A glutamate stands out from a strand at the edge of this target's binding site, a negative charge set between an isoleucine and a threonine. The target is an Lrp/AsnC family transcriptional regulator from Chloroflexota, or possibly one domain of it, and its partner is an 80-residue minibinder. All structures and outcomes here are computed, and no experiment backs them.

Target: MINAYLLIDAEPARLQDLVEELADMKLDHTVVKSVHAVAGQFNLIAYVEAPSVPELGECVTQGIAEAVGIRRIETNIVIW

Starting binder: MEIRIYFEDGRSWLEIIDDEGKSTRFNLDSKEPLSEEDKIRLLLVFKKAALGKRYKNPRLVIYDEDGNKIFSIPLEKLPN

Here is the predicted structure of the unmutated complex.
Amino acid sequence: MINAYLLIDAEPARLQDLVEELADMKLDHTVVKSVHAVAGQFNLIAYVEAPSVPELGECVTQGIAEAVGIRRIETNIVIW
Amino acid sequence: MEIRIYFEDGRSWLEIIDDEGKSTRFNLDSKEPLSEEDKIRLLLVFKKAALGKRYKNPRLVIYDEDGNKIFSIPLEKLPN
């Protein structure tokens, strides 16, 4: 299993809805374990788990990135 | 639409940017669990995502450490 933090820049007006939408998102083989709105350069942080790096890439590019209001996602894979 | 491999802040990145400027990127500097094979498979995932969206003239562009474009190819010409 691979874990990652998704650092997200999202439209501020959508933040409250996106927290709920991402937390409830059903993805093949990938689990969104937590989502929080945060202060800073990025305004959402999601913690996700996937079986492999390619499956993580699939969920991000074809699932999470498609949510309305997301402008940028940076994916940082957990190494320890 | 562009998939980019480039350097920023001393780190290497794989990024997909759509025609509206929305982007998703992965840090490629991780040695584990992100193997070289995983990086290749991740690029192919990005290729699939980009081609599925029917963007005009989708390309892979590779930049050097100084930000110069050193390689550019239509995505459809990348081997699977």

That glutamate is the target's Glu74. The binder lays its third strand alongside it, with Ser23, Arg25 and Asn27 making backbone hydrogen bonds to the target's Arg71, Ile73 and Thr75. Next door, the binder's first helix lies against a target helix that includes Val53, Gly57 and Thr61, while a binder loop reaches the target's Ile77 and Ile79.

The first design combines S23A and N27M, and predicted affinity falls sharply against the start. Both binder residues originally take part in the backbone pairing, but the altered binder cannot be placed on the target with confidence, so there are no new contacts to read. Alanine and methionine can both still make backbone hydrogen bonds, leaving the cause unclear, and neither change can be blamed individually.

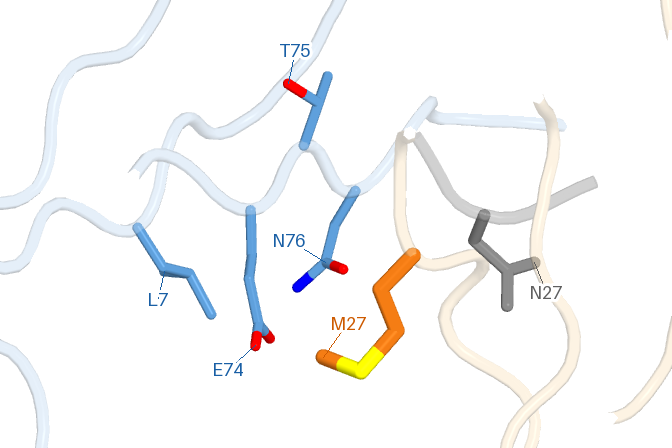
N27M is shown near the target's Glu74, Thr75 and Asn76, with the old side chain gray, the new one orange and target residues blue. Here and below, any dashes link polar atoms that lie close in one sampled model; the description keeps to bonds found in a majority of the models.

T24I, on the binder's third strand, is predicted to strengthen binding. Threonine only grazes the target's Val60, Thr61, Ala65 and Ile73, whereas isoleucine rests against Thr61 and Ala65. The binder's Lys22 also gains contact with the target's Ile70. Isoleucine keeps the branched shape that suits a strand while replacing a hydroxyl with more hydrocarbon, which probably fits this largely nonpolar patch better. The change is carried forward.

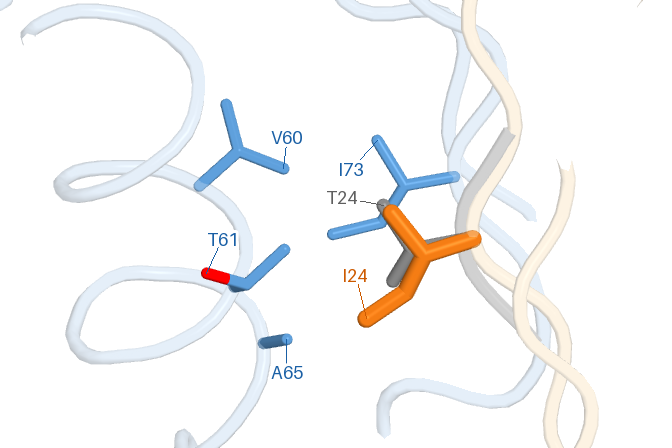
T24I is shown with the target's Val60, Thr61, Ala65 and Ile73.

With N27P, the design scores far below the best design so far. The binder's Asn27 pairs through its backbone with the target's Thr75, and with proline there the complex has no reliable arrangement. Proline lacks an amide hydrogen and restricts the backbone, so it could disrupt the pairing. That cannot explain the earlier design containing methionine, however, and something about asparagine itself may also matter.

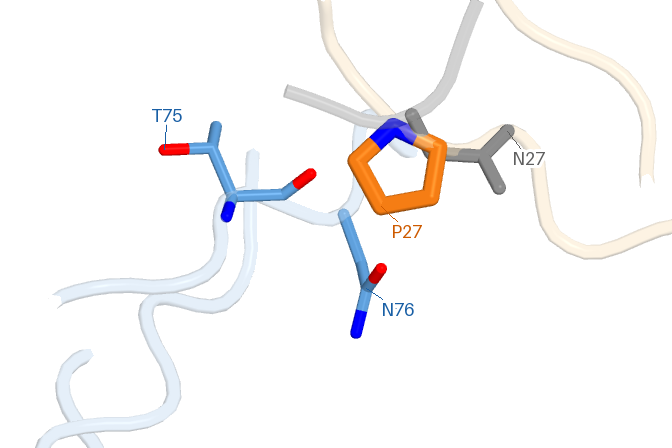
N27P is shown beside the target's Thr75 and Asn76.

S23Q is predicted to be neutral. Like serine, the binder's new glutamine makes backbone hydrogen bonds to the target's Arg71 and Ile73, and its longer side chain also leans on Arg72. Meanwhile, the binder's Lys22 loses the target's Ala65 and Ile70, and Ile24 loses Thr61. The gain and the losses may offset each other, and serine stays.

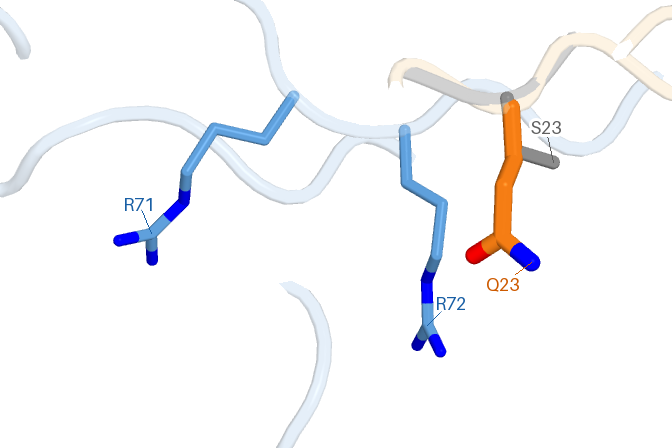
S23Q is shown with the target's Arg71 and Arg72.

Predicted affinity rises with P33M, in the binder's loop. Proline touches the target's Ile2, Ile77 and Ile79, while methionine touches just the latter two, so the contacts alone do not explain the gain. A flexible, nonpolar side chain may settle more comfortably against these isoleucines, or removing proline may let the loop relax. Met33 joins Ile24 in the best design so far.

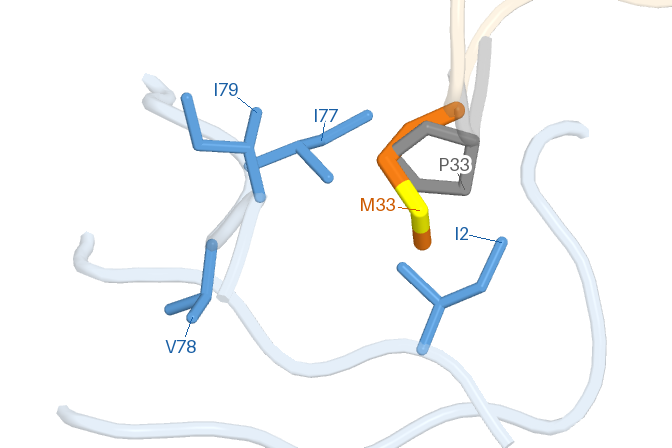
P33M is shown against the target's Ile2, Ile77, Val78 and Ile79.

S23Q returns, now alongside Met33, and again scores about level with the best design so far. The backbone pairing made by serine survives, and this time glutamine both touches the target's Arg72 and hydrogen-bonds to it. The binder's Ile24 again loses the target's Thr61. An exposed hydrogen bond often adds little, because both partners could otherwise bond to water. The change is not kept.

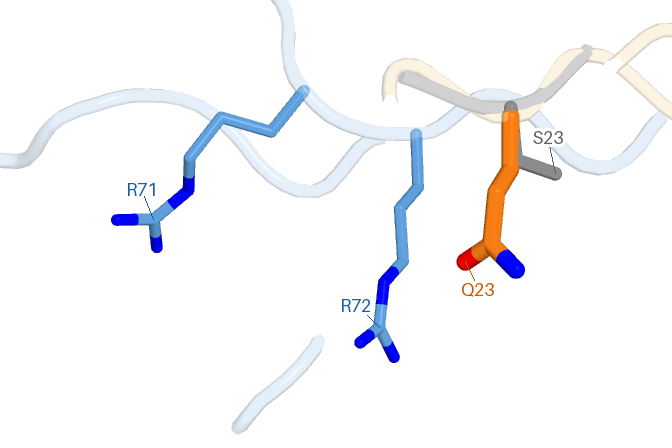
S23Q is shown in the Met33 design, next to the target's Arg71 and Arg72.

K53Y, on the binder's first helix, is predicted to weaken binding. Lysine forms a salt bridge with the target's Glu66, whereas tyrosine merely brushes Glu66 and Thr61. The ring appears to find no snug surface to compensate for the lost charge pair, and Lys53 is retained.

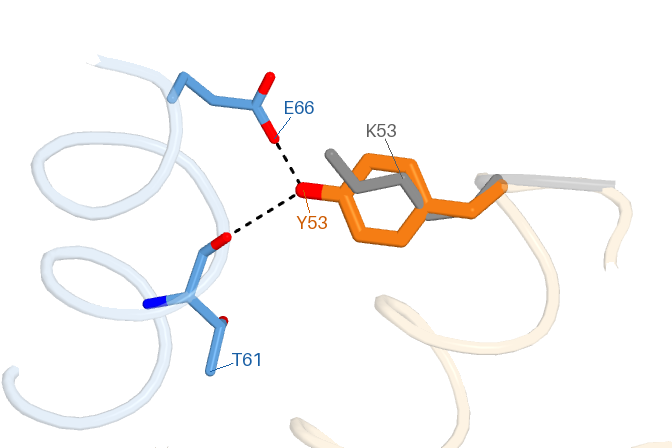
K53Y is shown near the target's Thr61 and Glu66.

The design pairing I24L with V45I is inferior by the score. On the binder's strand, leucine keeps isoleucine's contacts with the target's Thr61 and Ala65 and adds Ile73. On the binder's helix, Ile45 meets the same target residues as valine: Pro54, Gly57 and Glu58. These contacts offer no explanation for the decline. Leucine may suit the strand less well, or the extra carbon at 45 may crowd the target helix, but the design cannot separate these possibilities. Both changes are dropped.

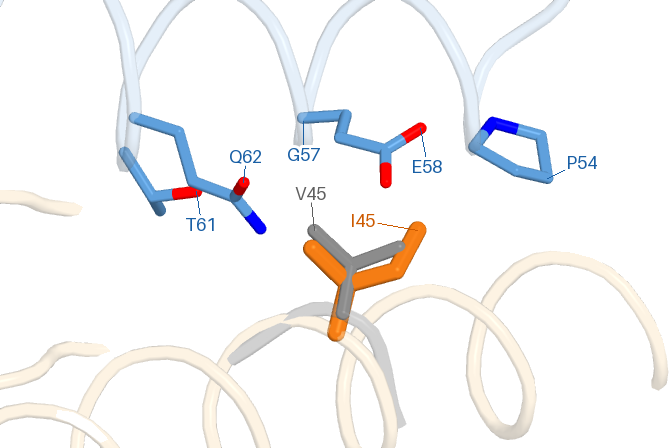
V45I is shown facing the target's Pro54, Gly57, Glu58, Thr61 and Gln62.

Together, W13Y and L34I are predicted to be beneficial. Tryptophan on the binder's second strand lies against the target's Glu74, which the smaller tyrosine hardly reaches. In the binder's loop, residue 34 trades the target's Val53 for Ile77, the residue that Met33 also touches. The binder's Ile24 slips away from the target's Thr61. Gathering nonpolar side chains around Ile77 could be helpful, although the gain cannot be assigned to either change. Both enter the best design so far.

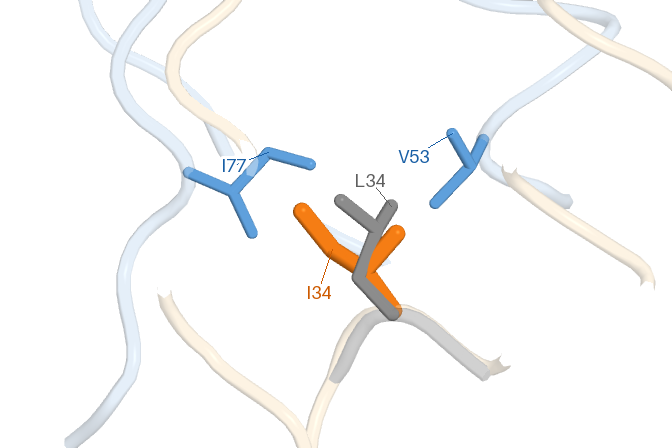
L34I is shown with the target's Val53 and Ile77.

Predicted affinity falls steeply when F26Y and D38E are made together. The binder's Phe26 nestles among the target's Leu56, Gly57, Val60 and Thr75. Tyrosine keeps Gly57 and Thr75, reaches Val53 and hydrogen-bonds to the backbone of Gly57, but gives up Leu56 and Val60. On the binder's helix, residue 38 shifts from the target's Val53 to Pro54.

The binder's Ile34 and Leu42 also lose their nonpolar partners, though Lys22 and Ile24 gain some contact. A hydroxyl pushed into a greasy pocket may displace the ring and its neighbours, but the longer acid at 38 could contribute too. Neither change is kept.

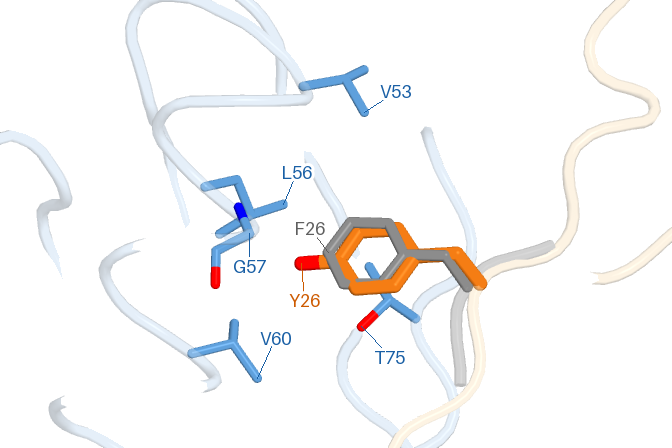
F26Y is shown among the target's Val53, Leu56, Gly57, Val60 and Thr75.

L42E, on the binder's first helix, scores below the best design so far. Glutamate touches the target's Val53 just as leucine does, while the binder's Ile24 exchanges the target's Ile73 for Thr61. The likely cost lies in the chemistry of the contact: a polar group against valine is partly deprived of water and gets no hydrogen bond in return. Leucine remains.

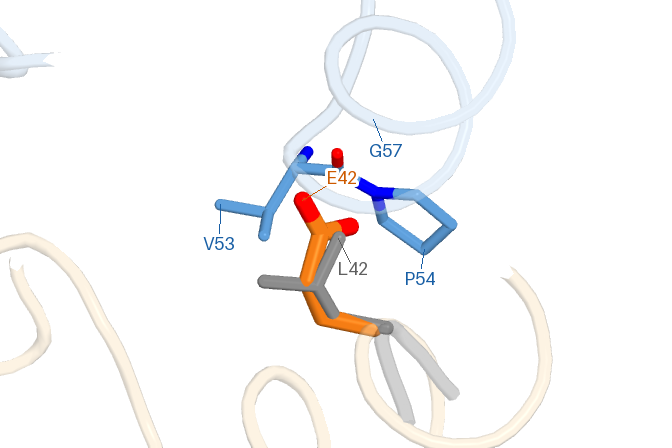
L42E is shown beside the target's Val53, Pro54 and Gly57.

R25H is predicted to be strongly deleterious. The binder's Arg25 lies along the target's Glu74 and forms a salt bridge with it. Histidine preserves the backbone bonds to Ile73 and Thr75, still touches Glu74, and even adds contact and a hydrogen bond with Arg72, but the salt bridge disappears. The binder's Ile24 again moves from Ile73 to Thr61. A short, mostly uncharged ring seems a poor substitute for arginine's long reach and positive tip, so Arg25 stays.

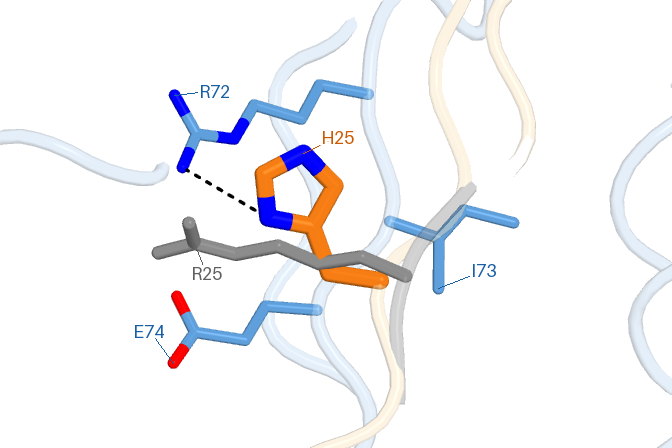
R25H is shown with the target's Arg72, Ile73 and Glu74.

I24E lowers predicted affinity. In the best design so far, the binder's Ile24 sits against the target's Ala65 and Ile73. Glutamate keeps Ile73, leaves Ala65, and touches and hydrogen-bonds to Thr61. Elsewhere, the binder's Lys22, Phe26 and Leu42 lose the target's Ile70, Val60 and Val53, respectively. The new bond probably cannot repay the cost of placing a charge in this patch, a reading that agrees with isoleucine's earlier advantage over threonine. The change is set aside.

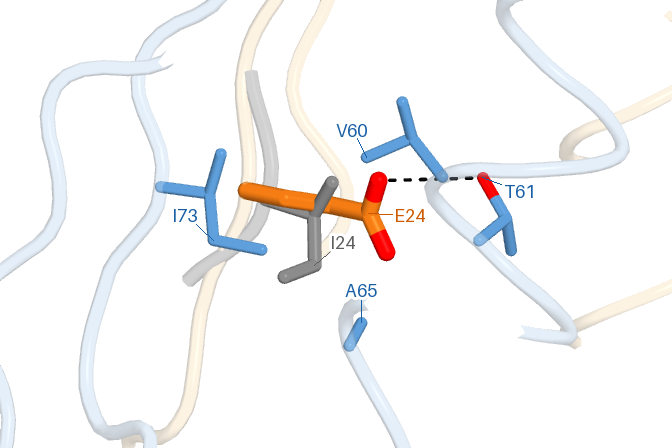
I24E is shown among the target's Val60, Thr61, Ala65 and Ile73.

Combining R25K with K48L is predicted to weaken binding. Lysine at binder position 25 keeps the backbone pairing and the contact with the target's Glu74, but not arginine's salt bridge. On the binder's helix, Lys48 only skims the target's Glu58 and Gln62, and leucine makes no lasting contact. The binder's Lys22 picks up the target's Ala65. As with histidine, the missing bridge is a plausible cause, although removing a positive charge near Glu58 may also count. Neither change goes forward.

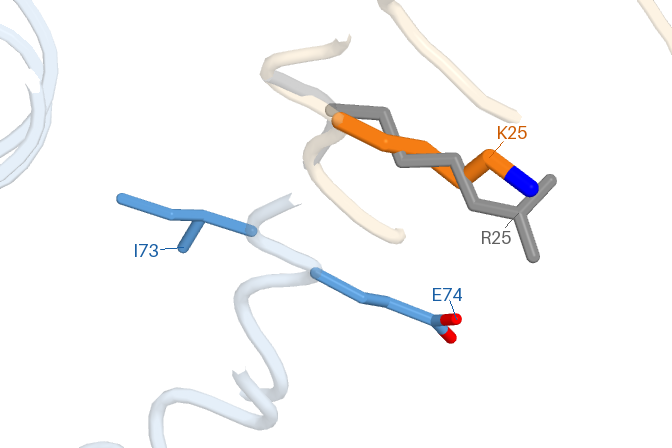
R25K is shown next to the target's Ile73 and Glu74.

K48R leaves predicted affinity essentially unchanged. Where the binder's lysine has only glancing contact, arginine forms a salt bridge with the target's Glu58. Presumably, at this fringe of the interface, water and the cost of holding a long side chain still cancel the attraction. A salt bridge in a model is therefore no guarantee of improvement, and Lys48 is retained.

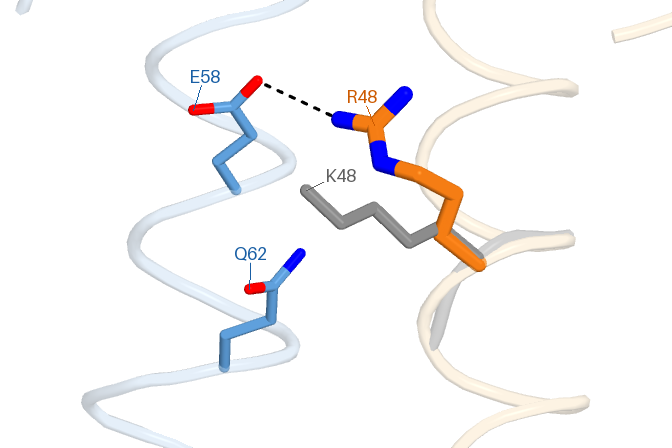
K48R is shown with the target's Glu58 and Gln62.

The design carrying L42Q is far inferior by the score. Glutamine maintains leucine's contact with the target's Val53. The binder's Ile24 swaps the target's Ile73 for Thr61, Lys22 gains Ala65, and Arg25 no longer lies closely along Glu74. Since both glutamate and uncharged glutamine score below leucine, the trouble at 42 is probably polarity or shape rather than charge alone. The contacts do not clearly show why glutamine costs more. Leu42 stays.

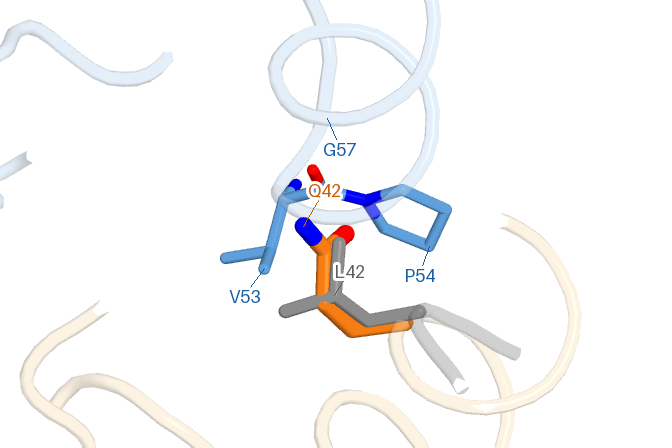
L42Q is shown near the target's Val53, Pro54 and Gly57.

Y13L together with K22R is predicted to be deleterious. Leucine at binder position 13 loses even tyrosine's faint contact with the target's Glu74. The binder's Lys22 hydrogen-bonds to the backbone of the target's Ala65 and rests on Ile70 and Arg71, while arginine keeps only Arg71. The binder's Asn27 gains hydrogen bonds to the target's Glu74 and Asn76, and Ile24 shifts from Ile73 to Thr61. Losing lysine's hold at the end of the strand may explain the fall, but the two changes are not separated, and both are discarded.

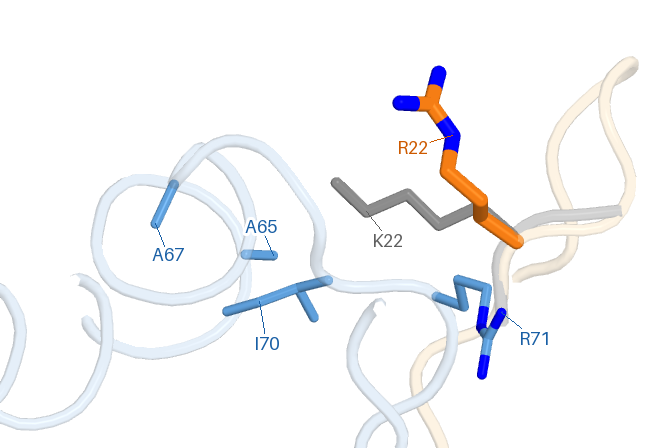
K22R is shown with the target's Ala65, Ala67, Ile70 and Arg71.

The best design overall carries W13Y, T24I, P33M and L34I. It scores far above the start, and its interface is predicted with confidence.

Final binder: MEIRIYFEDGRSYLEIIDDEGKSIRFNLDSKEMISEEDKIRLLLVFKKAALGKRYKNPRLVIYDEDGNKIFSIPLEKLPN

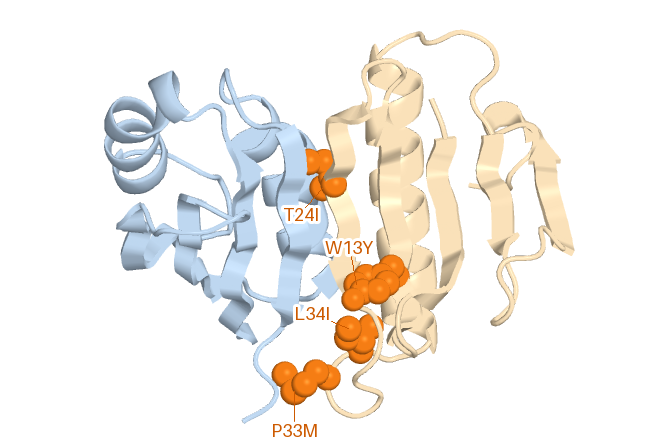
The final complex is shown with the target pale blue, the binder pale orange and the side chains that differ from the start as orange spheres.

For this target, the predictions favor a binder strand whose backbone at 23, 25 and 27 pairs with the target's Arg71, Ile73 and Thr75. Serine and glutamine serve about equally at 23, while asparagine is the supported choice at 27. Around that strand, they favor nonpolar side chains: isoleucine at 24 against the target's Ala65 and Ile73, methionine at 33 against Ile77 and Ile79, and leucine at 42 against Val53. Positive charge is favored as arginine at 25 for the target's Glu74 and lysine at 53 for Glu66, whereas a further salt bridge from 48 brings no predicted gain.

Tyr13, Lys22, Phe26, Ile34, Asp38 and Val45 belong to the favored binder too, though their evidence comes only from paired changes. The predictions argue against proline at 27, polar side chains at 24 and 42, and replacements that give up the salt bridges from 25 and 53, even when a new hydrogen bond appears in exchange.